# Nanobody edits against LexA

The target is the transcriptional repressor LexA from Bacillota.

Target sequence: MYSNLYYKQVEILNFIKYSTNENGYSPSIREIAKGVNLNSSSTVFCHLKKLEKLGYIKRKPNQPRSIIVLD

Starting nanobody, numbered sequentially along its chain: QVQLQESGGGLVQAGGSLRLSCTTSGFASLAAITSWFRQAPGEEREFVGAILGFGGKTYYADSVKGRFTISRDNAKNTFYLQMNSLKTEDTAVYYCAAAIFYSSRTSDPSDYDYWGQGTQVTVSS

Predicted starting complex, target first:
């Protein structure tokens, strides 16, 4: 049940899972922006903070490619 | 509220071709994986093929490889099953399905969140 997510946030989660599976490491914020057709890395960052607060991801501050999607 | 709807089923002669469409709406349009399954009377639902939402990679059951092609038109929220060189064994109800979240398993029906109502394909000899 994903009723507390915006459509873009679902798209971001799926991109992270897809990219990690294909490459063996998580995508950068810039790669996420490109992958979900957002022009702004700051917009992606805002979505990631919301996803983290909601419990869908973890990430390490100051560490690129540290996003883990939680089940 | 209907989130997947199949169309394009019908009666076709063996050796012929048919294209099925599946139109998605709501969360199903965000699906990480969209797929086709089929079920003949008295049989279990069988995986036909799938297409990923990102990257566009496709997967097919061995029984349809080289004859069936899955494609997607994101502008129309529609994905397709092009069926060529049809055989009487292809007679079944065809279902489209969508998994909202990415999974490495495409052929297990239990991984799919949304299903269409099904469309009949009958291949006559």
């Amino acid at each position: 049940m994903y009723s507390n997510l915006y459509y873009k946030q679902v798209e971001i989660l799926n991109f992270i899972k897809y990219s990690t599976n294909e490459n063996g490491y998580s995508p950068s914020i810039r790669e996420i922006a490109k992958g979900v057709n957002l022009n702004s890395s700051s917009t992606v960052f805002c979505h990631l903070k919301k996803l983290e607060k909601l419990g869908y991801i973890k990430r390490k501050p100051n560490q690129p490619r540290s996003i883990i999607v939680l089940d | 509220q209907v989130q997947l709807q199949e169309s394009g089923g019908g009666l076709v002669q063996a050796g012929g071709s048919l294209r099925l469409s599946c139109t998605t709406s709501g969360f199903a349009s965000l699906a990480a994986i969209t797929s086709w399954f089929r079920q003949a009377p008295g049989e279990e639902r069988e995986f036909v093929g799938a297409i990923l939402g990102f990257g566009g990679k496709t997967y097919y059951a061995d029984s349809v490889k080289g004859r069936f092609t899955i494609s997607r038109d994101n502008a129309k929220n529609t994905f397709y099953l092009q069926m060529n060189s049809l055989k009487t064994e292809d007679t079944a109800v065809y279902y489209c399905a969508a998994a909202i979240f990415y999974s490495s398993r495409t052929s297990d029906p239990s991984d799919y969140d949304y299903w269409g109502q099904g469309t009949q394909v009958t291949v006559s000899s």

All structures and binding outcomes here are a model's predictions, not measurements.

## Trial 1: F54Y

What happens when F54Y adds a hydroxyl to a ring in the binder's CDR2?

The edit is predicted to be harmful. F54 packs against target N14, F15 and Y18, whereas the tyrosine variant cannot be placed with confidence. The site may have little room for a polar tip on the ring. The starting design stays.

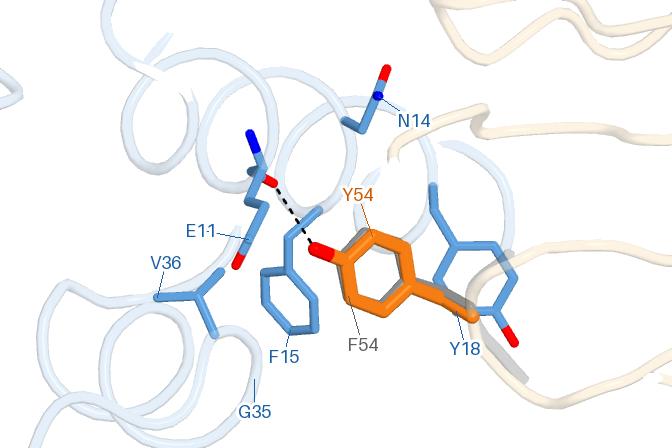
F54Y is shown with the old side chain in gray, the new one in orange and target residues, including N14, F15 and Y18, in blue. The close-ups each come from a single predicted structure, whose polar contacts are dashed; the text counts only contacts that most of the models share.

## Trial 2: F101Y

How does the same chemical change fare in CDR3, as F101Y?

It is predicted to be harmless, leaving the design about level. Binder F101 rests on target Y2 and L13, and tyrosine keeps only the Y2 contact, which suggests that touching L13 is dispensable. The edit is not carried forward.

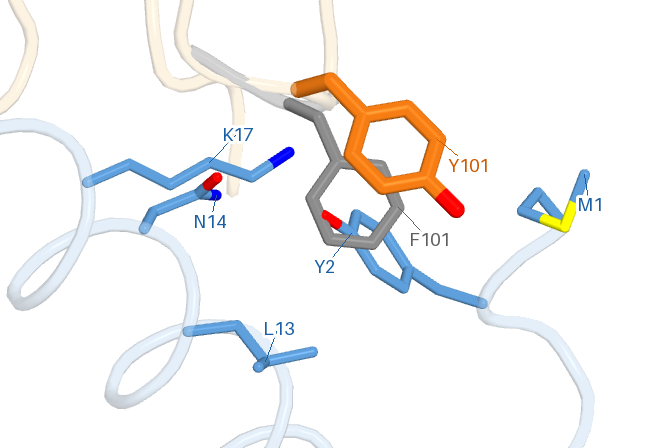
F101Y is shown near target Y2, L13 and K17.

## Trial 3: A32L

What does A32L do by enlarging a side chain in CDR1?

It makes the nanobody less likely to bind, by the model. The binder's small A32 sits against target N14, and no reliable complex emerges with leucine. A branched side chain may crowd the target helix, and alanine is retained.

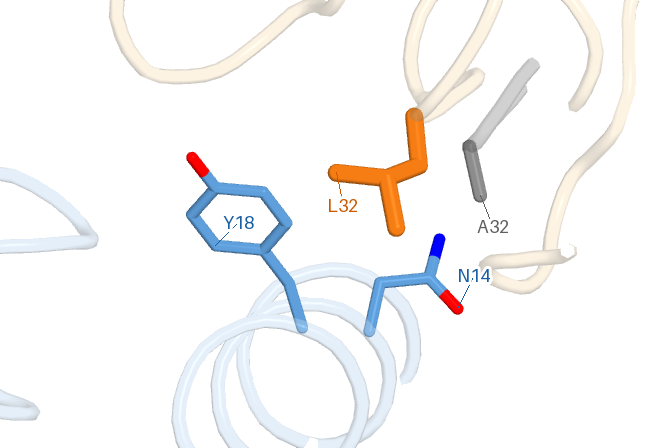
A32L appears beside target N14 and Y18.

## Trial 4: G26M/F54V

What follows from G26M/F54V, which changes CDR1 and CDR2 together?

The pair is predicted to be very harmful and is dropped. Binder G26 only grazes target Y7, while F54 lies against N14, F15 and Y18. The variant has no dependable placement. Valine probably cannot cover the surface that the ring does, but methionine may also contribute.

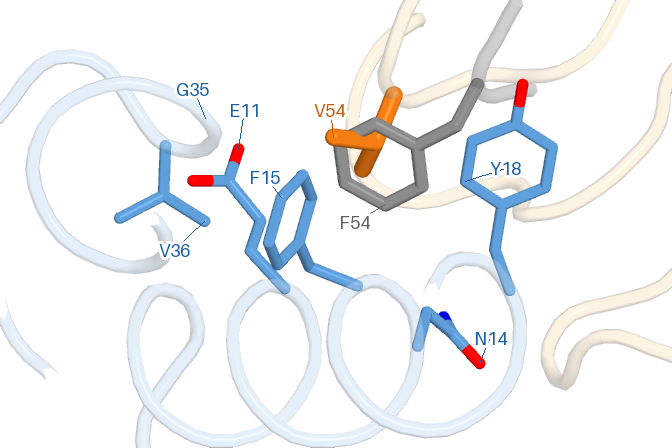
F54V is shown with target N14, F15, Y18 and V36.

## Trial 5: Y102V

How does the design respond when Y102V replaces a CDR3 tyrosine?

It is predicted to bind more weakly, so Y102 stays. This binder residue packs along target K17, Y18 and N21, hydrogen-bonds to N21, and bonds through its backbone to N14. With valine the binding geometry is uncertain, plausibly because a short, nonpolar side chain can neither span that stretch of helix nor bond to N21.

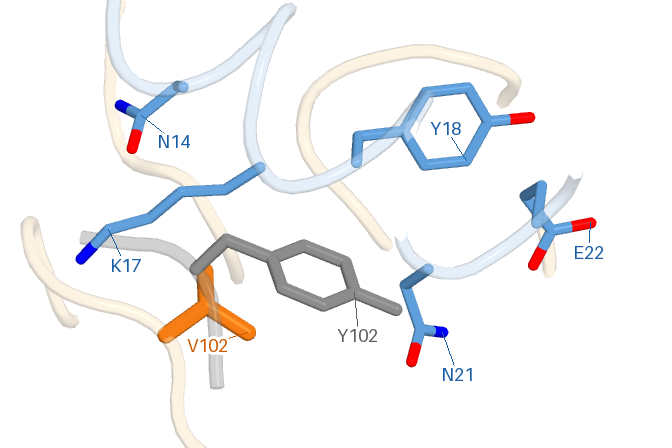
Y102V is overlaid on the earlier design's pose, near target K17, Y18 and N21.

## Trial 6: L30M/A32Q/F54V

What is the effect of L30M/A32Q/F54V across CDR1 and CDR2?

By the model, this variant is far less likely to bind, and it is set aside. Beforehand, binder L30 contacts target Y7 and V10, A32 meets N14, and F54 covers N14, F15 and Y18. Afterward, no arrangement is trustworthy. Crowding at 32 and loss of the ring at 54 are both plausible causes, though no edit is isolated.

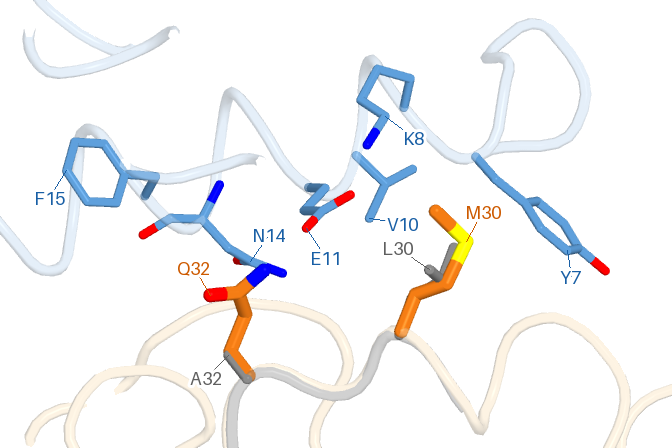
L30M/A32Q is superimposed on the earlier design's pose, with target Y7, V10 and N14.

## Trial 7: L52W/K57N

Where does L52W/K57N, a pair within CDR2, leave the design?

Predicted binding is about unchanged. Binder L52 leans on target Y18, but tryptophan finds no lasting contact. Binder N57 brushes target E22, where lysine had no steady partner, and F54 gains packing on target E11. These shifts may offset each other, and neither edit is kept.

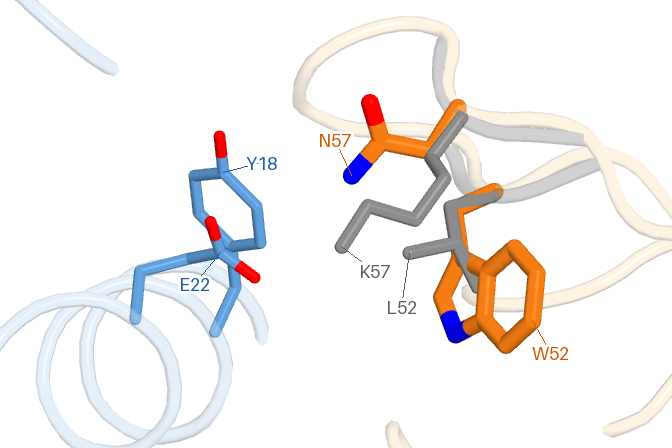
L52W/K57N is drawn with target Y18 and E22.

## Trial 8: F27V/F54Y

What happens with F27V/F54Y, which alters rings in CDR1 and CDR2?

Weaker binding is predicted, and the start remains the best design so far. Binder F27 ordinarily touches target Y2, Y7 and V10, and F54 touches N14, F15 and Y18, but the model cannot settle this variant on the target. Since F54Y alone is unfavorable, the cost of F27V is unclear.

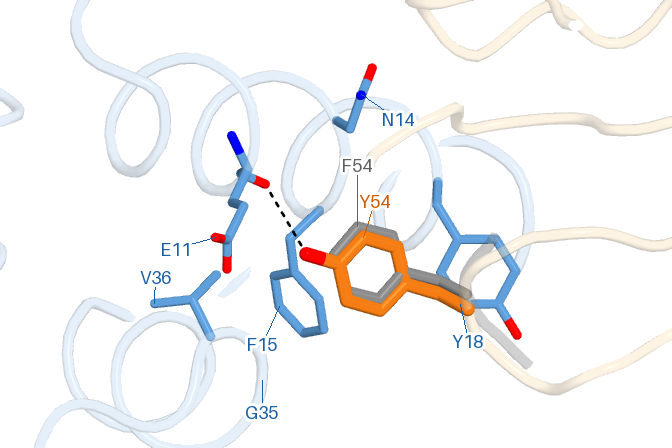
F54Y is seen among target N14, F15 and Y18.

## Trial 9: F101L/D111K

How does F101L/D111K, a smaller hydrophobic residue plus a charge reversal in CDR3, fare?

The pair is predicted to be helpful and gives the best design so far. Binder L101 keeps the contacts with target Y2 and L13 and adds K17, while F27 loses target Y7. Leucine may fit better against the hydrocarbon part of K17. Binder position 111 has no steady contact before or after, though an indirect effect remains possible.

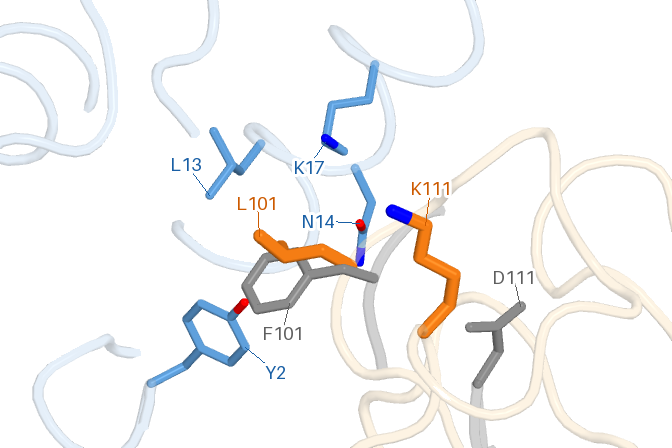
F101L/D111K is shown with target Y2, L13 and K17.

## Trial 10: L30N/G53W/R105S

What comes of L30N/G53W/R105S, with an edit in each CDR?

The variant is predicted to bind more tightly, and all three edits are carried forward. Binder N30 keeps target Y7 but gives up V10, W53 newly grazes E11, and position 105 still has no steady partner.

Elsewhere, binder F54 gains target E11 and V36, F27 trades Y2 for Y7, and L101 loses L13. The loops may be seated better, but no single edit can take the credit.

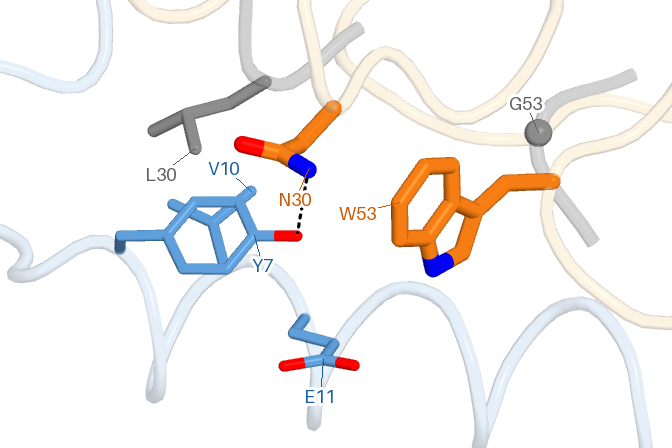
L30N/G53W appears near target Y7, V10 and E11.

## Trial 11: A32Y/W53R

What does A32Y/W53R do by putting a ring in CDR1 and a charge in CDR2?

It leaves the design far less likely to bind, by the model, and is discarded. Binder A32 fits against target N14 and W53 skims E11, whereas the variant's contacts cannot be assigned reliably. Crowding by tyrosine would agree with A32L, although arginine's share is not separated here.

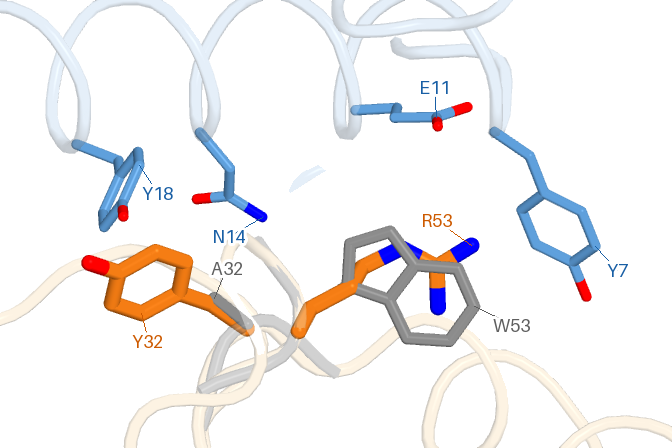
A32Y/W53R is drawn beside target E11, N14 and Y18.

## Trial 12: F27L/Y102T

How does the nanobody respond to F27L/Y102T in CDR1 and CDR3?

It is predicted to bind much more weakly, so both rings stay. In the best design so far, F27 meets target Y7, and Y102 engages N14, K17, Y18 and N21. The variant yields no convincing complex. Threonine, like valine, may be too short at 102, and F27L may add to the loss.

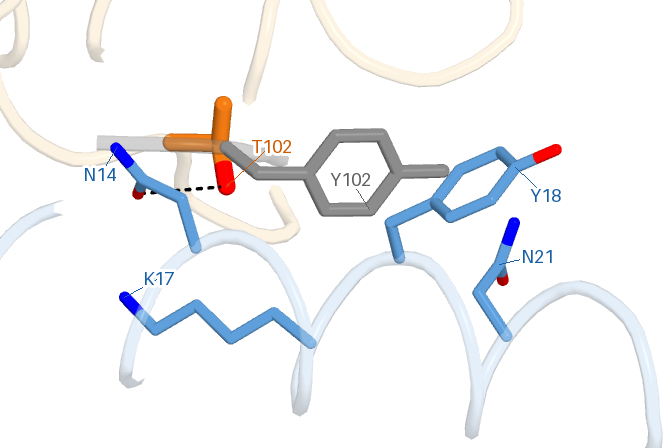
Y102T is shown against target N14, K17, Y18 and N21.

## Trial 13: F54Y

What does F54Y do now that its CDR2 neighbor is W53?

The edit is again predicted to be harmful and is not kept. Binder Y54 still packs against target N14, F15 and Y18 and forms hydrogen bonds to the backbone of E11 and F15, but packing on E11 and V36 disappears. Binder L101 regains target L13, while Y102 loses its packing on N14. The new bonds apparently do not repay the cost of accommodating a hydroxyl.

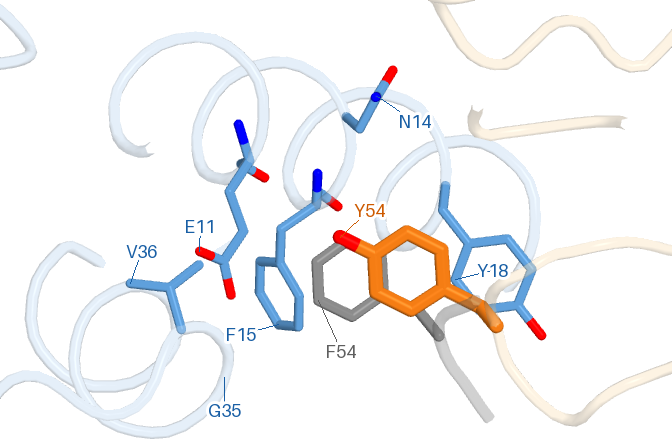
F54Y is pictured with target E11, F15, Y18 and V36.

## Trial 14: A32Q/Y102Q/S104Y

What results from A32Q/Y102Q/S104Y in CDR1 and CDR3?

The combination is predicted to be very harmful and is left behind. Binder A32 adjoins target N14, Y102 lies along the helix from N14 to N21, and S104 lightly touches N21. With the edits, the model is unsure where the nanobody sits. Glutamine can hydrogen-bond but lacks tyrosine's broad face, which is one possible reason among the three changes.

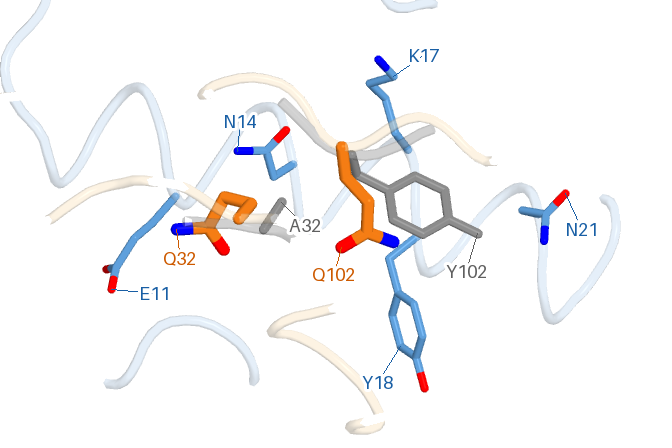
A32Q/Y102Q appears with target N14, K17, Y18 and N21.

## Trial 15: N30H

What happens when N30H places histidine in CDR1?

The nanobody becomes more likely to bind, by the model, and H30 joins the best design so far. Histidine preserves asparagine's packing on target Y7 and adds a hydrogen bond to E11. Its polar ring seems suited to an aromatic and an acidic neighbor. The gain comes even though binder F54 stops packing on target E11, and Y102 on N14.

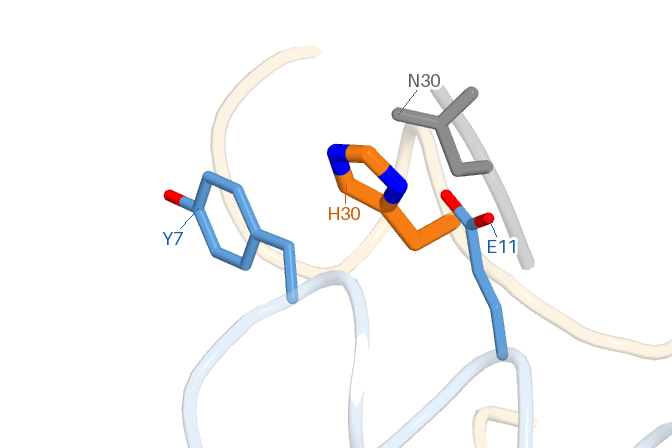
N30H is shown beside target Y7 and E11.

## Trial 16: G55E/L101D/Y102R

How does G55E/L101D/Y102R fare, with its new charges in CDR2 and CDR3?

Far weaker binding is predicted, and none of the edits is kept. Binder G55 just reaches target Y18, L101 rests on Y2 and L13, and Y102 packs along K17, Y18 and N21. The variant has no credible docking geometry. Burying charges is costly, and arginine might repel target K17, but the individual effects are unknown.

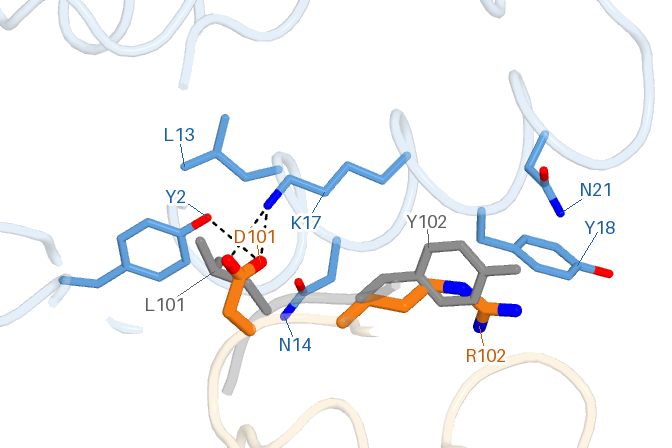
L101D/Y102R is drawn with target Y2, L13, K17 and Y18.

## Trial 17: F54W/Y114F

What is the effect of F54W/Y114F, which swaps aromatics in CDR2 and CDR3?

The pair is predicted to be strongly harmful and is rejected. Binder W54 holds on to target N14, F15 and Y18 but loses V36, and F114 lacks tyrosine's faint contact with target M1. Tryptophan may be too bulky, yet these modest contact changes do not explain so large a drop.

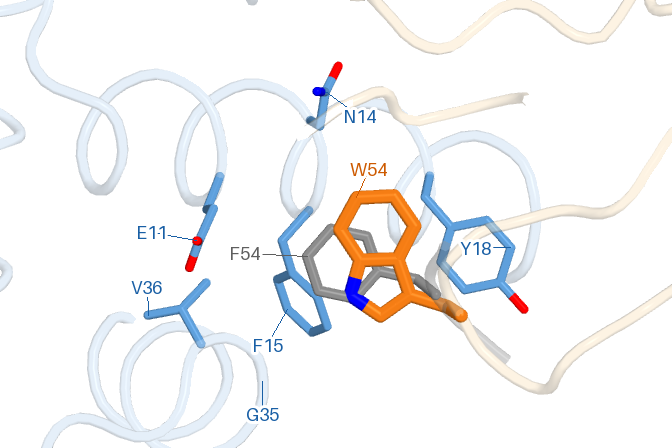
F54W is seen near target N14, F15, Y18 and V36.

## Trial 18: W53R/K111D

What follows when W53R/K111D puts arginine in CDR2 and restores aspartate in CDR3?

Tighter binding is predicted, making this the best design so far. Binder R53 only skims target E11, as tryptophan does, and position 111 still lacks a steady contact. Elsewhere, binder H30 adds packing on target E11, and Y114 gains a hydrogen bond to target Y2. Attraction between R53 and E11 may help, though neither edit is tested alone.

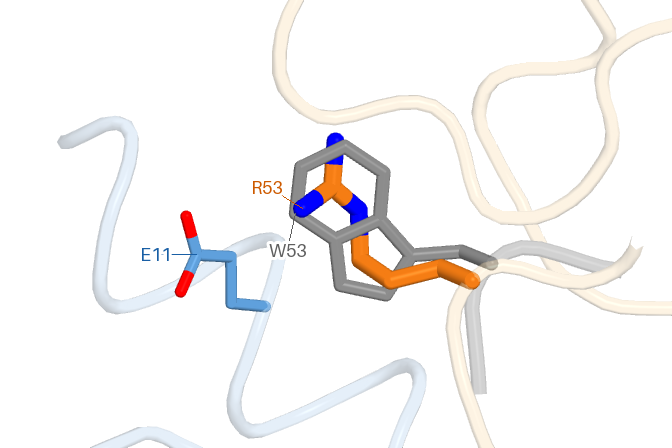
W53R is shown next to target E11.

## Trial 19: I100H/Y102E

How does the design respond to I100H/Y102E in CDR3?

It is much less likely to bind, by the model, and the edits are dropped. Binder I100 packs on target Y2, Y102 covers N14, K17, Y18 and N21, and both bond through their backbones to N14. The variant cannot be positioned reliably. The replacements may remove packing that holds this backbone in place.

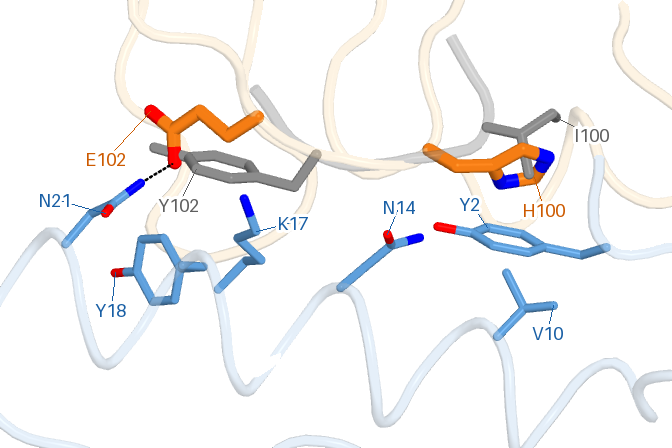
I100H/Y102E appears among target Y2, N14, K17, Y18 and N21.

## The resulting design and what LexA wants

The overall best is the design from trial 18, which differs from the start by L30H/G53R/F101L/R105S. It is predicted to bind far more tightly than the start, with a confidently modelled interface.

Final sequence: QVQLQESGGGLVQAGGSLRLSCTTSGFASHAAITSWFRQAPGEEREFVGAILRFGGKTYYADSVKGRFTISRDNAKNTFYLQMNSLKTEDTAVYYCAAAILYSSSTSDPSDYDYWGQGTQVTVSS

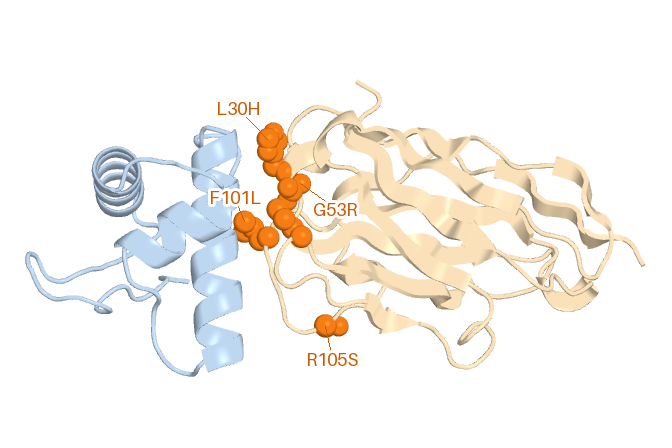
The whole complex shows the target in pale blue and the binder in pale orange, with side chains that differ from the start as orange spheres.

The predictions favor a binder that covers the target helix from Y7 to N21, with backbone hydrogen bonds from binder positions 100 and 102 to target N14. Single edits support phenylalanine at 54 against target N14, F15, Y18 and V36, tyrosine at 102 along K17, Y18 and N21, a small alanine at 32 beside N14, and histidine at 30 to meet Y7 and E11.

Around target Y2, the favored design uses hydrophobic F27, I100 and L101, plus a hydrogen bond from Y114, although position 101 also tolerates aromatics. Support for L101, R53 and S105 comes only from combined edits.

The predictions argue against enlarging binder position 32, adding a hydroxyl or changing size at 54, and giving up the tyrosine at 102.